User: The target is an HTH TetR-type domain-containing protein from Pseudomonadaceae.

Target sequence: MPRSPSAAQILDAALSLADQCGWERLQLFAVATELGVGLDAIARHYSSKDDLVEAWYDRADQALLRRAGDEALIELNAAQRLEELLFAWLGALAPHRSVSGQMLLYKLEPGHVHLQVLGLLRISRTVQWWREAARRDTHHLARIVEESLLTTIYLRTFVHWLRHPEEDEIETRVLLRRQLDCGALRRLLSR

Starting minibinder: HHHSDFLQTKIFVSLLAEAYEVGREYRRARGESSPEAARRSFAEAFLDIFDNPRLFARFMRKLLA

Modelled complex:
Amino acid sequence: MPRSPSAAQILDAALSLADQCGWERLQLFAVATELGVGLDAIARHYSSKDDLVEAWYDRADQALLRRAGDEALIELNAAQRLEELLFAWLGALAPHRSVSGQMLLYKLEPGHVHLQVLGLLRISRTVQWWREAARRDTHHLARIVEESLLTTIYLRTFVHWLRHPEEDEIETRVLLRRQLDCGALRRLLSR
Amino acid sequence: HHHSDFLQTKIFVSLLAEAYEVGREYRRARGESSPEAARRSFAEAFLDIFDNPRLFARFMRKLLA
């Protein structure tokens, strides 16, 4: 029996339980019971299930940022860097892919306006990390266009990945590469 | 940040509106009207917009109009 679970241990327990019962049905007291602790131990780290969602996606953002430190990326072009970074992000979610999709669907339910706003802000933050990690230095109007296109590409790639767990990773990579090679974005990235 | 926030907001508002519209079309085609059907069809539509080339093109045309 752990004396006091860490934030990471709580998140891992929540994800494992959600793999079985689904994200919507997951209750924090069930996580506390699984860990052999009271709700007060959970509350030290997380105020709500929404905080667990943020922590899970923070873990993915951190995987993207750690990948950015890989010297192998220095030799890649912008599109190739964006590809490797996004797949580090997806790879961090892969152990709980289905739960990750359920978290997204829960935020999208009508009547969850505050969760929808927070979700959209999170998407924007992940895209900005993705750009920063890929060493993009576009400014002004070019930055706005690039961020908007990459936001759309991020969502399309992520949704495809969520819905096609049976596919080889290369199929999702081909989808991403085609989008990055398209139109105005190709011209922005060749800079 | 003002121009980026404005465009991001337009993208997201347009996306939510399109998911609502597509979900309504699904409910109409299926003869469904319950609150649960509304939630299910909205989530399904949101995902379909990004995974169905015709729906994605439809969304992008409306976004850029």
């Amino acid at each position: 029996m752990p004396r006091s679970p860490s934030a990471a241990q709580i998140l891992d327990a929540a994800l494992s339980l959600a793999d079985q019962c689904g994200w919507e049905r997951l209750q924090l007291f069930a996580v506390a019971t699984e860990l052999g602790v009271g709700l007060d131990a959970i509350a030290r780290h997380y105020s709500s299930k929404d905080d667990l969602v943020e922590a899970w996606y923070d873990r993915a953002d951190q995987a993207l940022l750690r990948r950015a430190g890989d010297e192998a990326l220095i030799e890649l072009n912008a599109a190739q860097r964006l590809e490797e970074l996004l797949f580090a992000w997806l790879g961090a979610l892969a152990p709980h892919r289905s739960v990750s999709g359920q978290m997204l669907l829960y935020k999208l339910e009508p009547g969850h306006v505050h969760l929808q706003v927070l979700g959209l802000l999170r998407i924007s933050r992940t895209v900005q990390w993705w750009r920063e990690a890929a060493r993009r230095d576009t400014h002004h109007l070019a930055r706005i266009v690039e961020e908007s296109l990459l936001t759309t590409i991020y969502l399309r790639t992520f949704v495809h990945w969520l819905r096609h767990p049976e596919e080889d990773e290369i199929e999702t990579r081909v989808l991403l590469r085609r989008q990055l090679d398209c139109g105005a974005l190709r011209r922005l990235l060749s800079r | 940040h003002h121009h980026s926030d404005f465009l991001q907001t337009k993208i997201f508002v347009s996306l939510l509106a399109e998911a609502y519209e597509v979900g309504r079309e699904y409910r109409r085609a299926r003869g469904e009207s319950s609150p649960e059907a509304a939630r299910r069809s909205f989530a399904e539509a949101f995902l379909d917009i990004f995974d169905n080339p015709r729906l994605f093109a439809r969304f992008m045309r409306k976004l850029l109009a």

Expert: All structures and binding effects discussed here are predicted by a model, and none is an experimental measurement.

User: What does Phe50Glu do in the binder's second helix?

Expert: Phe50Glu is strongly disfavored by the calculation. In the starting design, Phe50 rests against the target's Leu155, Arg156 and Val159, and its backbone hydrogen-bonds to Arg156. The variant cannot be placed reliably on the target, so its contacts are unknown. Burying a negative charge against this largely nonpolar patch is probably costly. The starting design remains the parent, the best so far, on which the next substitution is made.

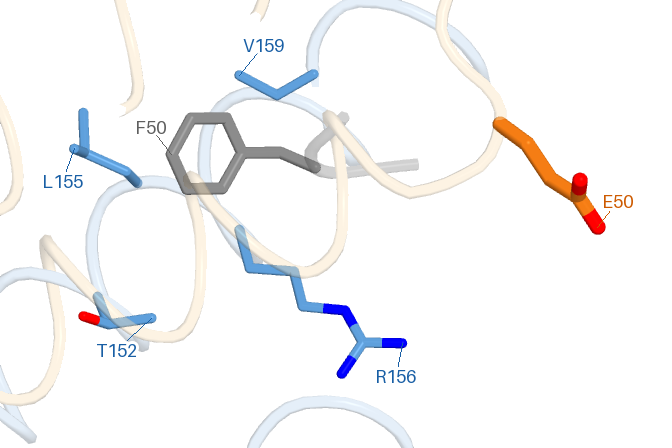
Phe50Glu laid onto the earlier design's pose, with the old side chain gray, the new one orange, and target residues Thr152, Leu155, Arg156 and Val159 blue. These views use one predicted model apiece and draw its polar contacts as dashes; the description keeps to bonds found in a majority of the models.

User: What about Phe50Tyr?

Expert: The calculation disfavors Phe50Tyr too, though less severely, and again gives no dependable pose. Tyrosine keeps the ring and adds only a hydroxyl, which suggests that the patch around the target's Leu155 and Val159 has little tolerance for extra polarity or length. Phe50 stays.

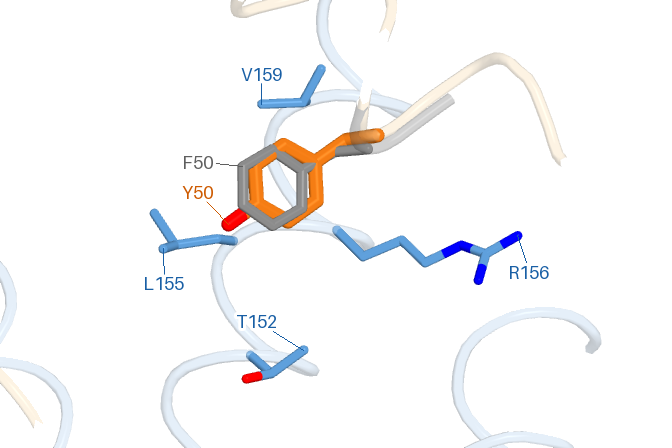
Phe50Tyr with target residues Thr152, Leu155, Arg156 and Val159.

User: How does Asp48Leu fare, on the same helix?

Expert: Asp48Leu is disfavored. The parent's Asp48 forms a salt bridge with the target's Arg163, a pairing that uncharged leucine cannot make. That loss is a likely cause, although the variant's placement is too uncertain to show what leucine does instead.

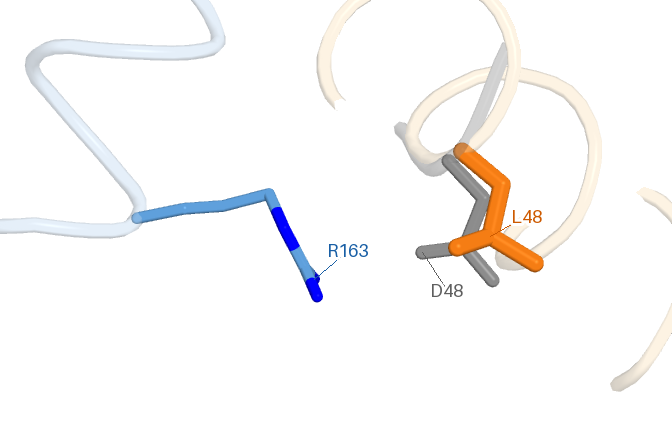
Asp48Leu with the target's Arg163.

User: What happens with Ala43Tyr?

Expert: The calculation is indifferent to Ala43Tyr, so the parent is unchanged. Ala43, in the second helix, only grazes the target's Leu105. Tyrosine lies against Leu105 and Glu109, hydrogen-bonding to Glu109 and to the backbone of Leu105. Elsewhere, binder Phe12 gains contact with target Leu108, and binder Arg39 forms a salt bridge with target Glu24. The contacts do not explain why these additions bring no net benefit.

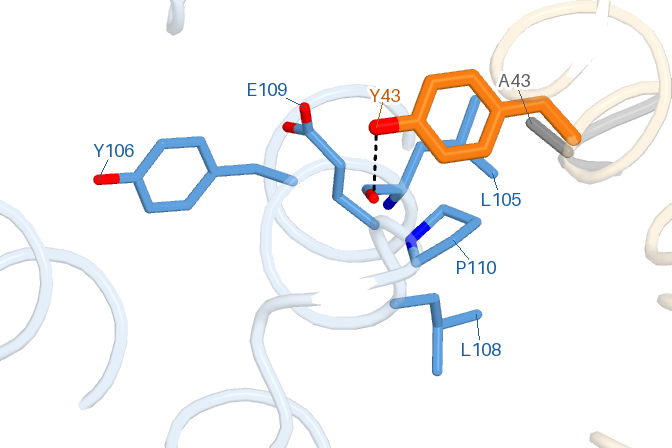
Ala43Tyr among target residues Leu105, Tyr106, Leu108, Glu109 and Pro110.

User: And Ala43His?

Expert: Ala43His is strongly favored by the calculation and becomes the parent. Where alanine hardly reaches the target, histidine settles against Leu105 and Glu109 and hydrogen-bonds to Glu109. The binder's first helix also engages further, with Phe12 meeting the target's Leu108 and Gly119, and Leu16 meeting Leu108.

Tyrosine reaches the same two partners from position 43, so the hydrogen bond alone cannot account for the gain. The smaller histidine ring may make these contacts with less strain.

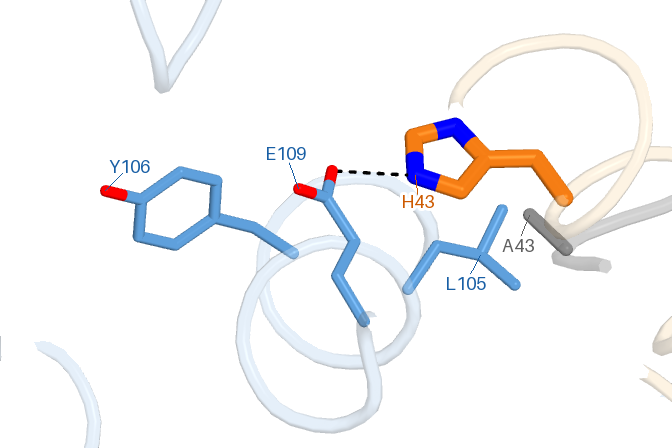
Ala43His with target residues Leu105, Tyr106 and Glu109.

User: With His43 in place, what does Arg39Asp do?

Expert: Arg39Asp is heavily disfavored. Arg39, also in the second helix, forms salt bridges with the target's Glu24 and Glu109. Aspartate still touches Glu109 but puts one negative charge beside another, and binder His3 loses contact with target Ile144. Trading attraction for repulsion plausibly explains the large penalty.

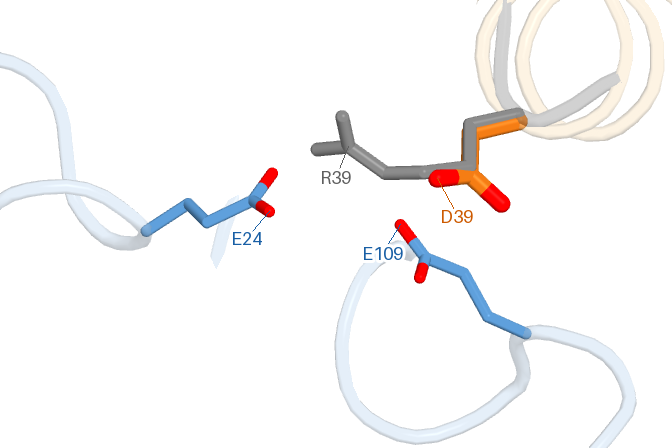
Arg39Asp with the target's Glu24 and Glu109.

User: What about Leu7Tyr in the first helix?

Expert: Leu7Tyr is neither favored nor disfavored. Both side chains lean on the target's Ile144, so the site seems to accept a larger ring without rewarding it. Leu7 is retained.

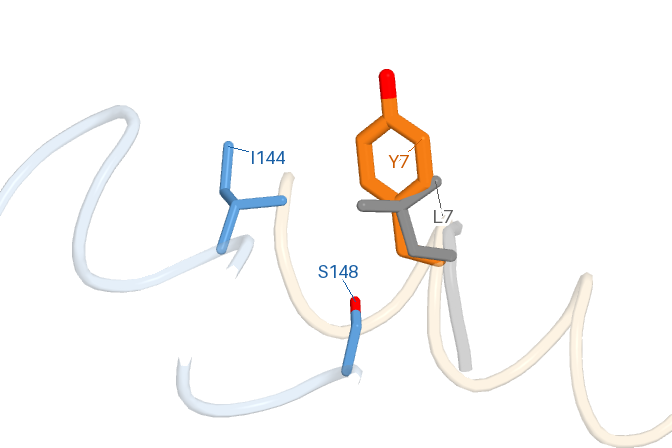
Leu7Tyr with the target's Ile144 and Ser148.

User: How does His1Arg compare, at the binder's N-terminus?

Expert: His1Arg comes out about level with the parent and is not carried forward. His1 hydrogen-bonds to the target's Arg143, whereas arginine brings a like charge near it. That might be expected to hurt, but a residue at the end of a loop can probably move aside at little cost.

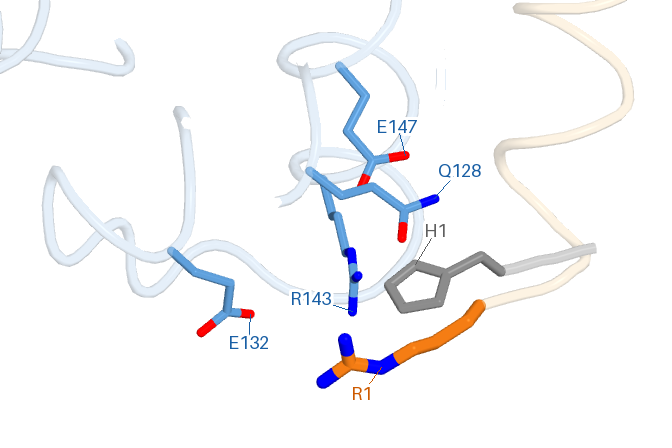
His1Arg with target residues Gln128, Glu132, Arg143 and Glu147.

User: What is the result of Phe56Gln in the third helix?

Expert: This step is disfavored by the calculation. Phe56 covers the target's Thr152 and Arg156, while glutamine only brushes Arg156. The backbone of binder Leu47 gains a hydrogen bond to target Arg163, but the binder's Leu7, Ile11 and Phe12 lose their respective contacts with the target's Ile144, Ser148 and Gln116. The ring may therefore both supply local packing and help seat the rest of the binder.

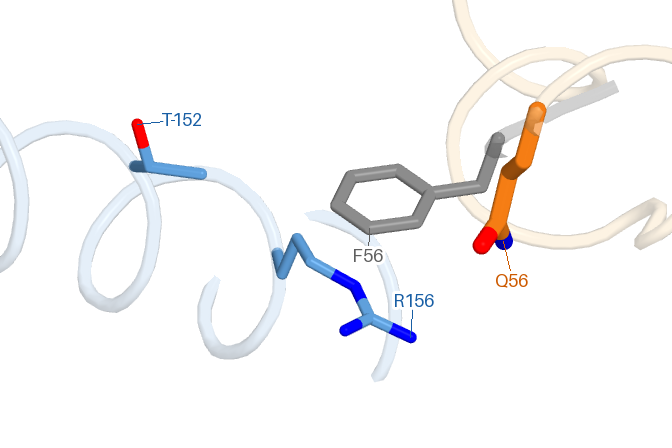
Phe56Gln with the target's Thr152 and Arg156.

User: And Glu44Trp, back in the second helix?

Expert: The calculation disfavors Glu44Trp. The parent's Glu44 hydrogen-bonds through its backbone to the target's Arg163, and tryptophan finds no lasting contact with the target. Since tryptophan has the same backbone atoms, the effect is presumably indirect. Its bulk may shift the helix, or the negative charge may have been useful near Arg163.

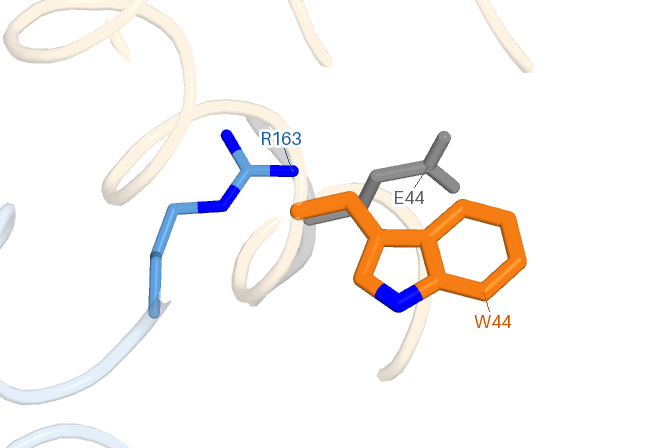
Glu44Trp with the target's Arg163.

User: What does Arg39Tyr give?

Expert: Arg39Tyr is disfavored, though less than Arg39Asp. Tyrosine lies against the target's Glu109 and Pro110 but gives up the salt bridges to Glu24 and Glu109. A salt bridge between binder Asp51 and target Arg163 also disappears. The order at position 39, positive ahead of neutral ahead of negative, points to charge as the deciding property.

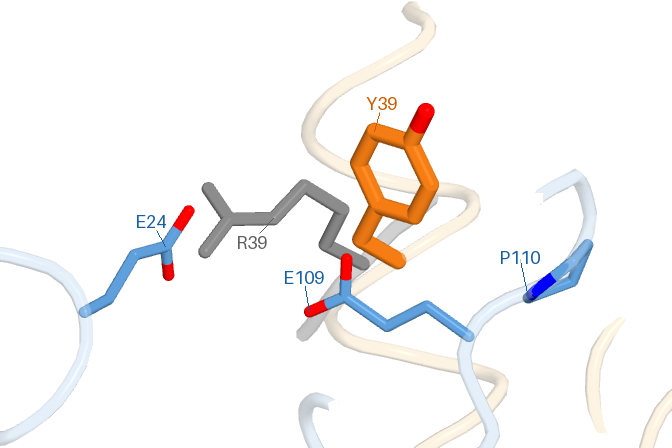
Arg39Tyr with target residues Glu24, Glu109 and Pro110.

User: How about Thr9Ile in the first helix?

Expert: Thr9Ile is neutral in the calculation. Threonine sits against the target's Leu120, which isoleucine only skims despite being more hydrophobic. Nearby, binder Gln8 exchanges a hydrogen bond to target Ser124 for one to the backbone of target Glu147, perhaps an even trade.

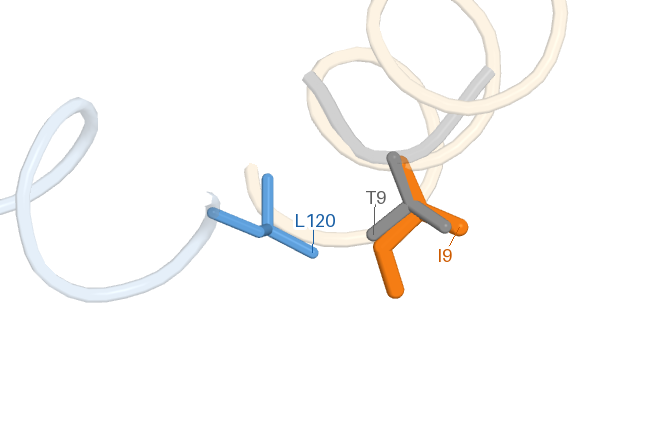
Thr9Ile with the target's Leu120.

User: And Thr9Val?

Expert: Thr9Val likewise makes no appreciable difference. Valine is close to threonine in shape, with a methyl replacing the hydroxyl, and makes only light contact with the target's Leu120. Neither the hydroxyl nor close packing seems decisive here, and the parent keeps Thr9.

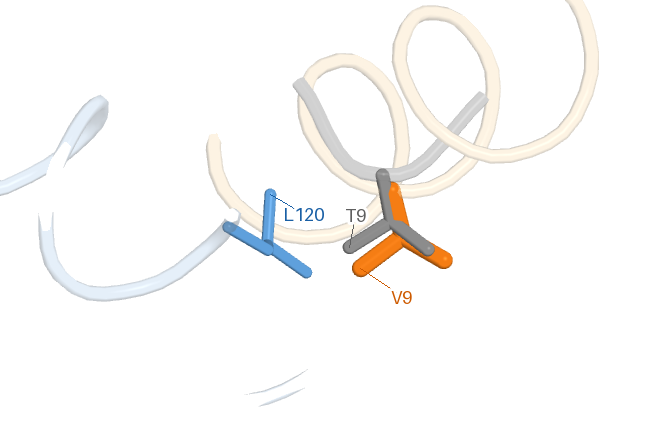
Thr9Val with the target's Leu120.

User: What does Asp5Ser do in the N-terminal loop?

Expert: Asp5Ser is favored by the calculation and joins His43 in the new parent. Neither side chain engages much: aspartate grazes the target's Ser124, and serine grazes Ile144, Glu147 and Ser148.

The larger changes are among its neighbors. Binder His2 gains packing with target Arg125 and Trp129, and binder Ser4 with target Leu120. Meanwhile, the binder's His1 and Ser4 lose their hydrogen bonds to target Arg143 and Glu147, respectively, and its His3 leaves target Ile144. A small, uncharged residue may let the loop settle differently, though these mixed changes identify no single cause.

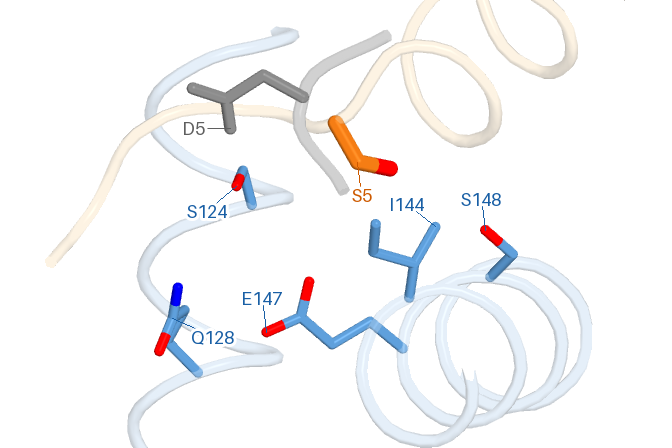
Asp5Ser with target residues Ser124, Gln128, Ile144, Glu147 and Ser148.

User: What about Phe50Leu on that parent?

Expert: The calculation favors Phe50Leu, and it is carried forward. Leucine preserves phenylalanine's contacts with the target's Leu155, Arg156 and Val159. It also makes a backbone hydrogen bond to Arg156, while binder Asp51 makes a hydrogen bond to target His160. Both bonds appear in the starting design but are absent from the parent. Taken with the glutamate and tyrosine results, this suggests that the site prefers a nonpolar side chain, and that a smaller one may let the helix sit more snugly.

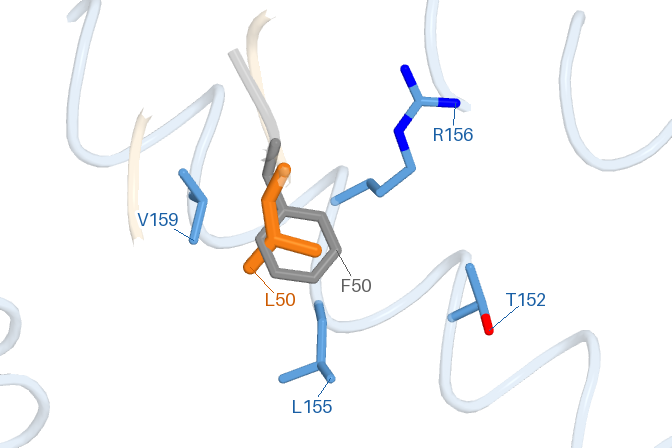
Phe50Leu with target residues Thr152, Leu155, Arg156 and Val159.

User: Which design ranks highest overall?

Expert: The design carrying Asp5Ser/Ala43His/Phe50Leu does. It is strongly favored over the start, and its interface is predicted with confidence.

Its sequence: HHHSSFLQTKIFVSLLAEAYEVGREYRRARGESSPEAARRSFHEAFLDILDNPRLFARFMRKLLA

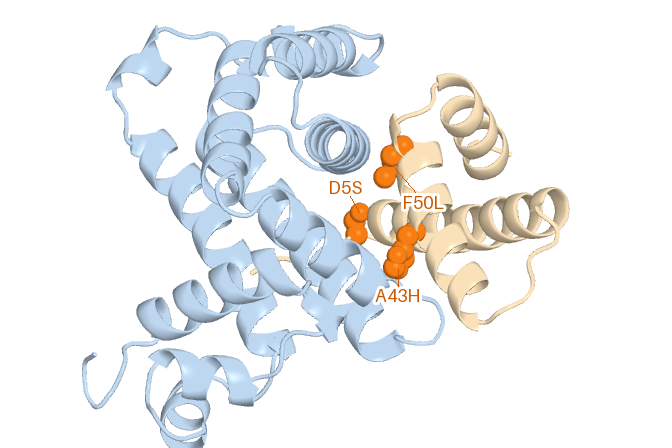
The whole final complex, with the target pale blue, the binder pale orange, and the side chains changed by Asp5Ser/Ala43His/Phe50Leu as orange spheres.

User: What does this target want from a binder?

Expert: The predictions favor nonpolar packing bordered by matched charges. At the target's Leu155, Arg156 and Val159, leucine is the preferred residue of those tried at binder position 50, with Phe56 alongside on target Thr152 and Arg156. The binder's Phe12, Leu16, Phe42 and Phe46 gather around target Leu108, its Leu47 spans target Leu105 and Val159, and its Leu7 and Ile11 meet target Ser148. Of that supporting group, only Leu7 is varied, so their importance is inferred from the modelled structure.

Among the binder's polar residues, the predictions favor Arg39 facing target Glu24 and Glu109, His43 against target Leu105 and Glu109, and acidic Glu44 and Asp48 near target Arg163. Binder Gln8 and Asp51 add modelled hydrogen bonds. Serine is preferred to aspartate at position 5, while positions 1, 7 and 9 tolerate the substitutions tried without gain.

The calculation argues against a charge or a hydroxyl-bearing ring at position 50, glutamine at 56, and large hydrophobic residues in place of the acids at 44 and 48. It also disfavors removing the positive charge at 39, and above all reversing it.